Scientist: The target is a putative gamma-glutamylcyclotransferase from Gammaproteobacteria, and the binder is a nanobody, numbered sequentially rather than by an antibody scheme.

Target: MSNLFCYGTLMYKPLLRALLERDLSAEPATLEGYACFAIRSAAYPGIVAAEGNRVSGLLVRDIPPGAWLGLDRYEGEFYRRETVAVVLADDSEVEASTYVMRPRFRSRLSQRAWQYGPEAERYAAAQCEALLQRKGR

Starting nanobody: QVQLVESGGGLVQPGGSLRLSCAASGFTVDDSYMYWVRQAPGKGPEWLSHMSSDGDTKKYTDSVKGRFTISRDNAKNTLYLQMNSLKPDDTAVYYCVAFPIPNLHPEYWGQGTQVTVSS

A model of the two together, with the target as the first chain:
Amino acid sequence: MSNLFCYGTLMYKPLLRALLERDLSAEPATLEGYACFAIRSAAYPGIVAAEGNRVSGLLVRDIPPGAWLGLDRYEGEFYRRETVAVVLADDSEVEASTYVMRPRFRSRLSQRAWQYGPEAERYAAAQCEALLQRKGR
Amino acid sequence: QVQLVESGGGLVQPGGSLRLSCAASGFTVDDSYMYWVRQAPGKGPEWLSHMSSDGDTKKYTDSVKGRFTISRDNAKNTLYLQMNSLKPDDTAVYYCVAFPIPNLHPEYWGQGTQVTVSS
């Protein structure tokens, strides 16, 4: 099983729960050496390697192997899944998978730093509702 | 305005018990990831326990597992740490720390409450 570091719309717990189909134990974590930028005309962000920067997010442990297909499909073509080390509140390091902006799509990033807010939450909620409807729920 | 206020510390003999409280204002404890942290003189902070925002998951460091219990009362907007079987090595200032949803940072720290375990 692998861990997930999420920093964008996946931080909306109902969406993540729907994608993983289980109850969640998440905790604050920091990804160092990356920066999080807004994607132009989108509610969701992308991260790229950037020395001296950091990204705040959530560590979710023990993602079932079968859940990765749904996570990859939700994230879509802009991102690739990468293995990174994240730092927890107690300074321990944990290996996790995260979604990093693919090089060919980096021109979609603005220069604005991104933070999770009401627009991102509304987007994530709509995605969660759409996902549940496809499952007959 | 965000504020965390710890209370319930004091002097206790080895083997004794204390219950710490952390009263929160300016946010709700069930809309945060809440931690207990202690710091003894001359040492770095030790992150003891935390609780998920929905209250379903509680984690403990090995040094306190089985002796300390984290809990909360959402109606009183208060986090608790029940400390049993106290040892001299538990002597420290105890802080509560909150990582508020959704952005998690900056985290908020209380002012701390002193616990002294001594004969």

Where does it sit?

Colleague: Across the target's strand residues A26, P28 and L58, bordered by helical K13 and R17 and loops carrying A89 and Y116. All structures and outcomes here are computed, not measured.

Scientist: Does E107K improve binding? The binder's E107, in CDR3, has no steady target contact.

Colleague: No, it is predicted to bind worse. No reliable pose emerges, so contacts don't explain the cost of this charge reversal.

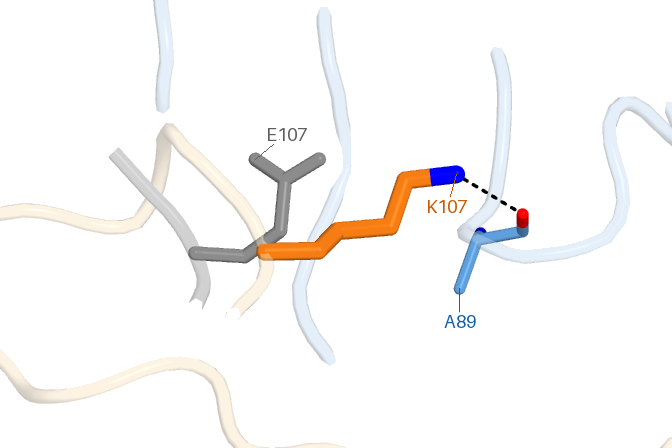
E107K near target A89, with the old side chain gray, the new one orange and target residues blue. These views use one predicted model apiece and draw its polar contacts as dashes; the description keeps to bonds found in a majority of the models.

Scientist: In CDR2, S53 hydrogen-bonds to target K13. Is S53E an improvement?

Colleague: No, a large predicted step backward. Glutamate could in principle pair with lysine, but the variant's placement is uncertain and the cause unclear.

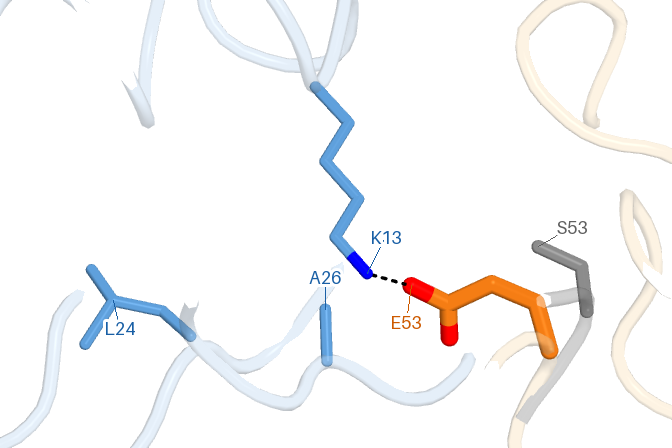
S53E with target K13, L24 and A26.

Scientist: CDR3's I101 makes no consistent target contact. Would I101L mature affinity?

Colleague: No, predicted affinity erodes sharply, with no dependable pose. Moving the side chain's branch point may alter the loop's shape.

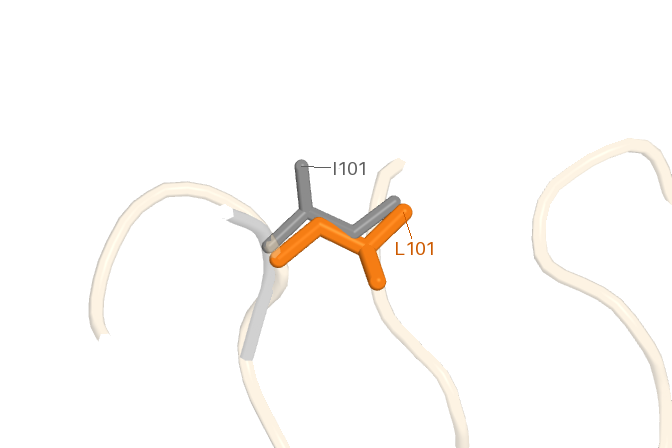
I101L laid onto the earlier design's pose.

Scientist: The binder's Y35 and F99 rest against target P28 and A89, and its L104 against M11, P28, G57 and L58. Where does Y35K with F99W and L104G stand?

Colleague: Far behind the start in predicted binding, and without a clear pose. Nonpolar packing probably suffers, though no single substitution can be blamed.

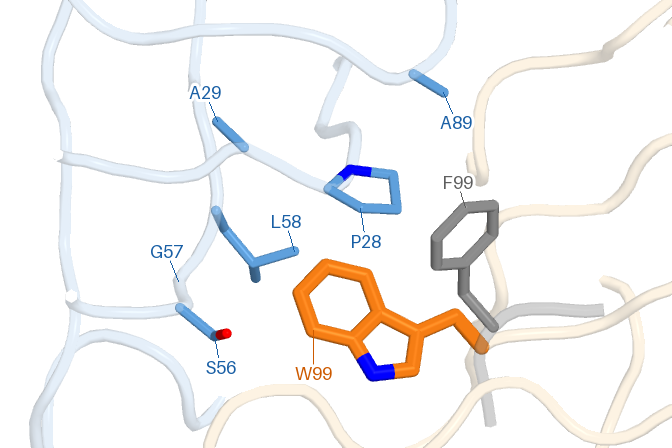
F99W with target P28, G57, L58 and A89.

Scientist: Does L104W alone, replacing that same CDR3 leucine, leave binding unchanged?

Colleague: No, modelled binding drops steeply, and no convincing complex forms. The spot may need leucine's particular size and shape.

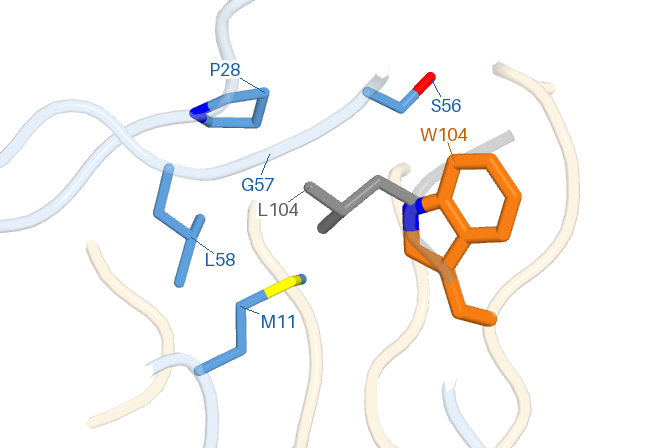
L104W on the earlier pose, with target M11, P28, G57 and L58.

Scientist: The binder's S53 bonds to target K13, its P102 lies against Y116, and its E107 lacks a steady partner. Do S53E, P102E and E107K together improve binding?

Colleague: Yes, predicted binding goes up, and this becomes the working design. E53 forms a salt bridge with target K13, E102 meets G117, and K107 hydrogen-bonds to A89's backbone. The binder's I101 gains contact with target Y116, and its H105 with R54. Its D56 no longer sits near the like-charged target D23, though N103 loses its bond to Y116's backbone.

S53E and E107K each hurt alone, so context matters. Replacing proline may let CDR3 settle differently, but P102E is not tried by itself, and the gain belongs to the combination.

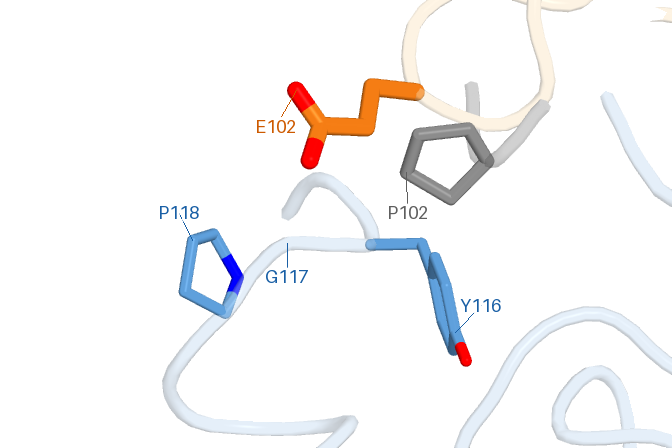
P102E with target Y116, G117 and P118.

Scientist: Now the binder's I101 touches target M11, L58 and Y116. Is I101L an improvement on this working design?

Colleague: No, it is a large predicted setback, with the pose unresolved. Leucine fails in both backgrounds, suggesting that isoleucine's shape matters beyond its hydrophobicity.

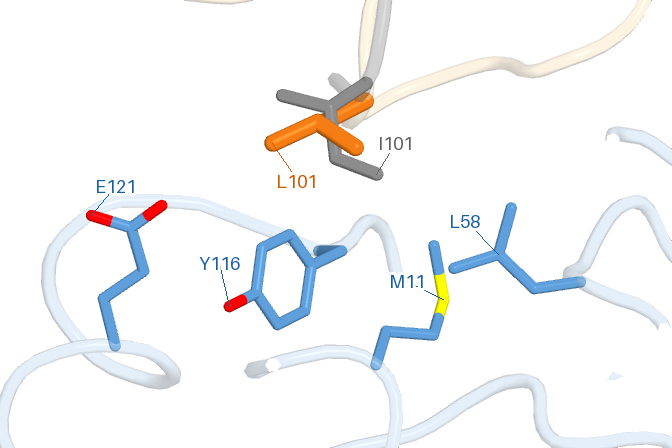
I101L with target M11, L58, Y116 and E121.

Scientist: The binder's L104 sits against target P28, G57 and L58. Would L104E mature affinity?

Colleague: No, computed affinity falls heavily. There is no trustworthy pose, but burying a carboxylate on this nonpolar patch would probably be costly.

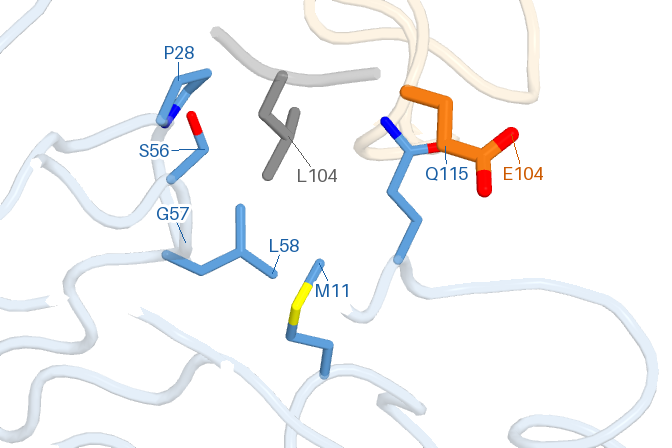
L104E on the earlier pose, with target M11, P28, G57 and L58.

Scientist: CDR1's Y33 covers target A26, E27, P28 and L58, while the binder's F99 and L104 also meet P28. Where does Y33F with F99W and L104R stand?

Colleague: Far behind the working design, by prediction, with no settled placement. Charge at 104 is a plausible culprit, but the aromatic substitutions could contribute.

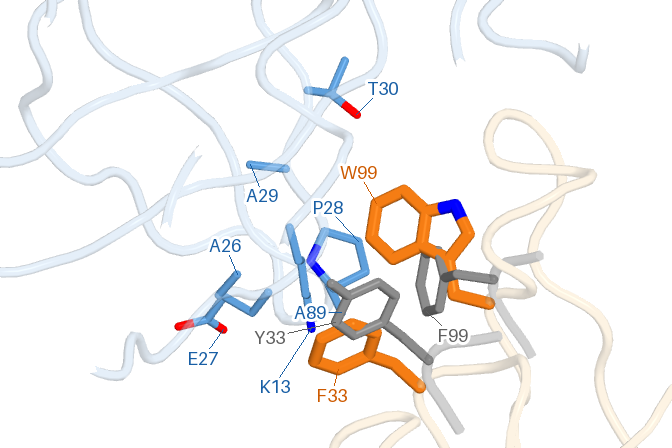
Y33F and F99W with target A26, E27, P28 and A89.

Scientist: CDR2's T57 touches target S25, and the binder's F99 and L104 flank P28. Do T57N, F99L and L104K together leave binding unchanged?

Colleague: No, expected binding goes far down, and the pose is uncertain. A smaller side chain at 99 and a charged one at 104 may both undermine the packing.

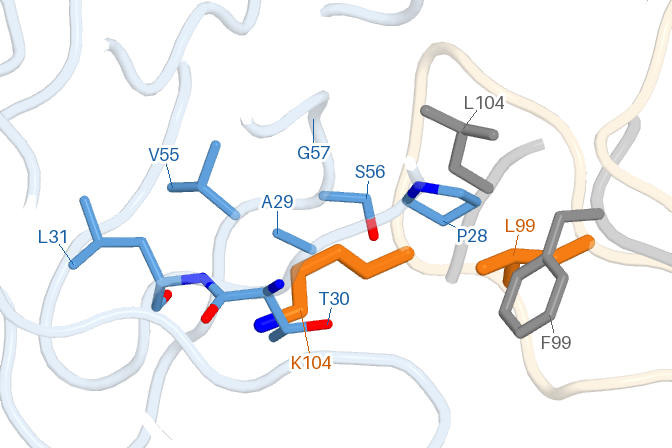
L104K and F99L on the earlier pose, with target P28, S56 and G57.

Scientist: The binder's Y33 lies along the target strand, its T57 on S25 and its E102 on G117. Do Y33N, T57A and E102L improve binding?

Colleague: No, this variant is predicted to bind far worse and can't be placed reliably. Losing tyrosine's broad ring may matter, though that isn't isolated.

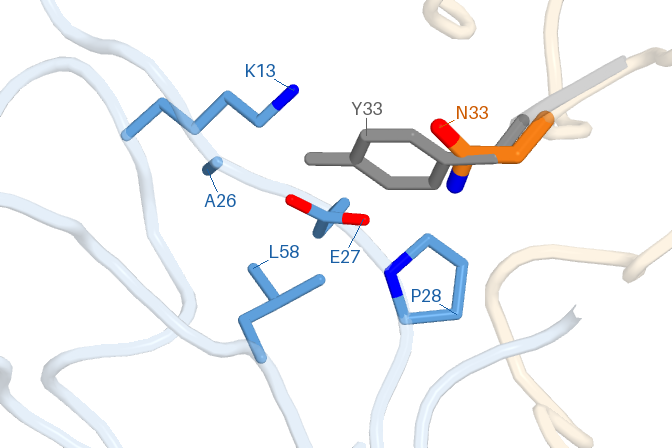
Y33N with target A26, E27, P28 and L58.

Scientist: CDR3's H105 touches and hydrogen-bonds to target R54. Is H105R an improvement when combined with Y33K and T57I, at those same strand and S25 contacts?

Colleague: No, a major step backward in the prediction, without a credible pose. Arginine might repel target R54, and lysine may replace the flat ring poorly.

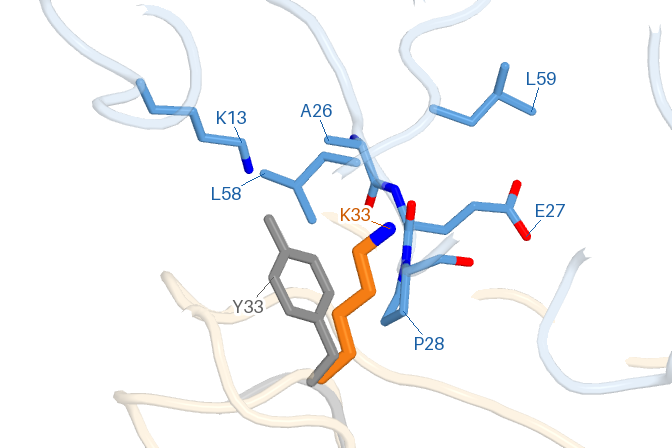
Y33K on the earlier pose, with target A26, E27, P28 and L58.

Scientist: CDR2's D54 forms salt bridges with target K13 and R17, while the binder's Y33 and I101 both touch L58. Would Y33D, D54G and I101L mature affinity?

Colleague: No, predicted affinity erodes severely, leaving no clear contacts to read. I101L is very damaging alone, so this says little about the other two.

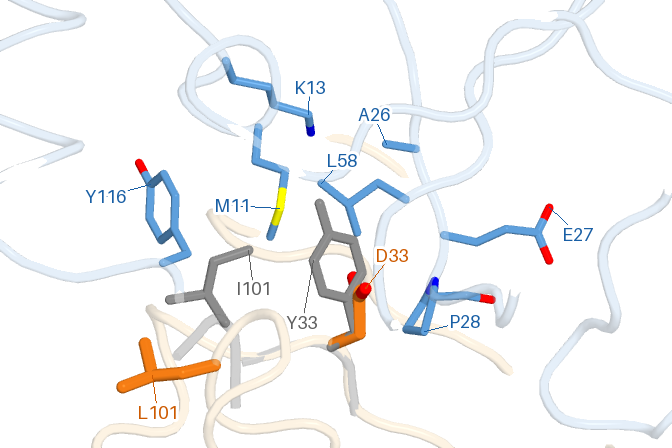
Y33D and I101L on the earlier pose, with target M11, P28, L58 and Y116.

Scientist: CDR1's Y35 rests on target P28 and A89. Where does Y35W stand?

Colleague: Far behind in modelled binding, with no dependable placement. Being aromatic seems insufficient here, perhaps because the larger ring doesn't fit.

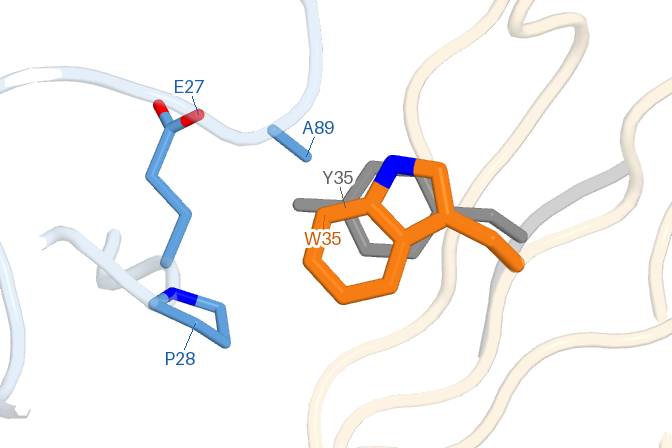
Y35W with target E27, P28 and A89.

Scientist: The binder's D54 pairs with target K13 and R17, its K59 grazes S25, and its L104 covers the P28 patch. Do D54Y, K59R and L104V leave binding unchanged?

Colleague: No, computed binding plunges, and the pose is unresolved. Valine may be too short to fill leucine's place, but the three effects are entangled.

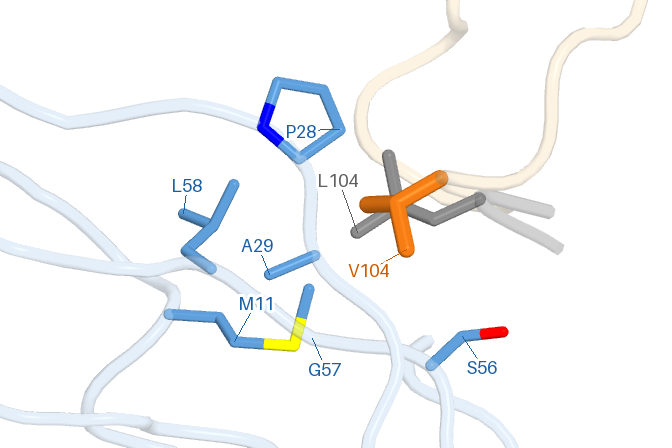
L104V with target M11, P28, G57 and L58.

Scientist: CDR1's D31 has no stable partner on the target. Does D31R improve binding?

Colleague: Yes, predicted binding rises greatly, and D31R joins the working design. R31 forms a salt bridge with E121 on a target helix. The binder's D54 also gains packing against target K13, and its E102 against Y116. The long, positive side chain probably helps by reaching an acidic group that aspartate cannot pair with.

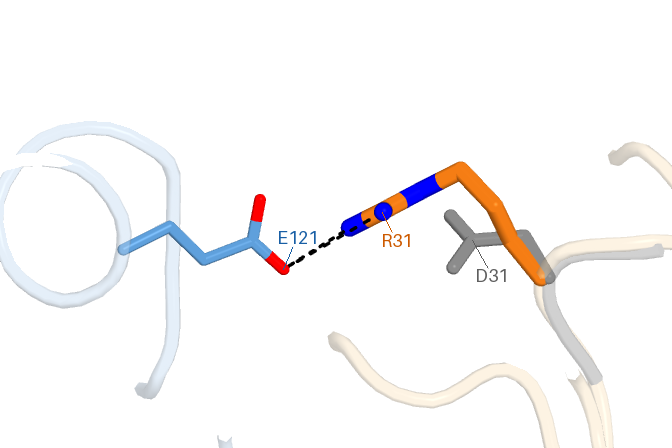
D31R with target E121.

Scientist: The binder's D54 now lies against target K13 and bridges to both K13 and R17. Is D54Y an improvement?

Colleague: No, it is predicted to be roughly equal, so the working design keeps D54. Tyrosine still touches target K13 but loses the salt bridges, while the binder's D56 gains one with K13. Its E102 no longer sits near the like-charged target E121, and its L104 loses contact with P28. These shifts may cancel out.

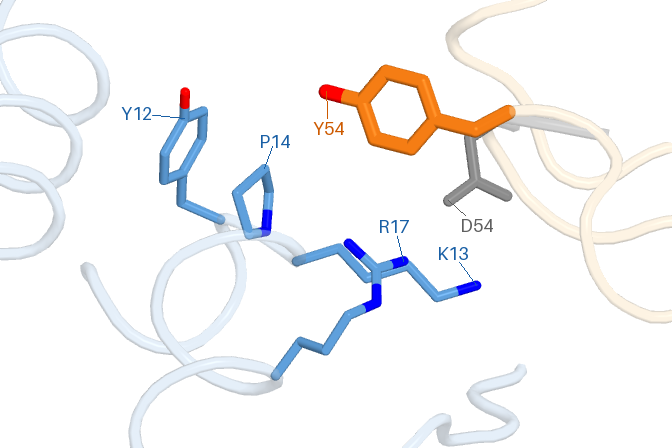
D54Y with target Y12, K13, P14 and R17.

Scientist: Which design is best overall?

Colleague: The one carrying D31R, S53E, P102E and E107K. It is predicted to bind far better than the start, with a confidently modelled interface.

Final nanobody: QVQLVESGGGLVQPGGSLRLSCAASGFTVDRSYMYWVRQAPGKGPEWLSHMSEDGDTKKYTDSVKGRFTISRDNAKNTLYLQMNSLKPDDTAVYYCVAFPIENLHPKYWGQGTQVTVSS

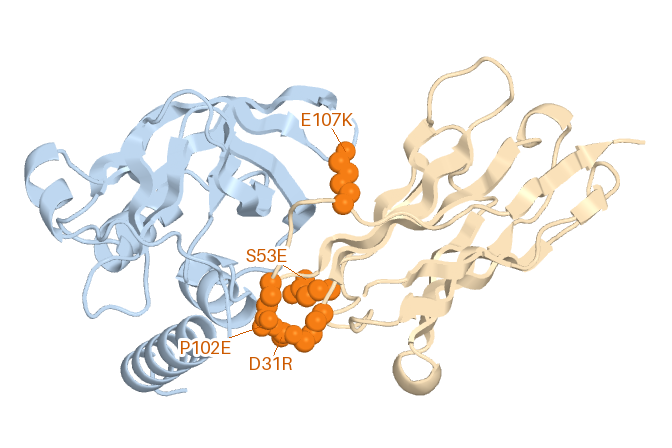
The final complex, with the target pale blue, the binder pale orange and side chains that differ from the start as orange spheres.

Scientist: What does this target want from a binder?

Colleague: The predictions favor a closely fitted nonpolar center. The binder's aromatic Y33, Y35 and F99 surround target P28, framework W47 meets A89 and D90, I101 covers M11, L58 and Y116, and L104 lies on P28, G57 and L58. They favor keeping tyrosine at 35, isoleucine at 101 and leucine at 104, and avoiding extra bulk at 35 or 104, charge at 104, and even leucine at 101. The case for Y33 and F99 is less direct, since they change only in combinations.

Around that center, they favor complementary polar partners, most clearly arginine at 31 for target E121. The binder's D54 and D56 face the basic K13 and R17 patch, although 54 tolerates tyrosine. E53, E102 and K107 are favored as a set, while E53 or K107 alone is best avoided.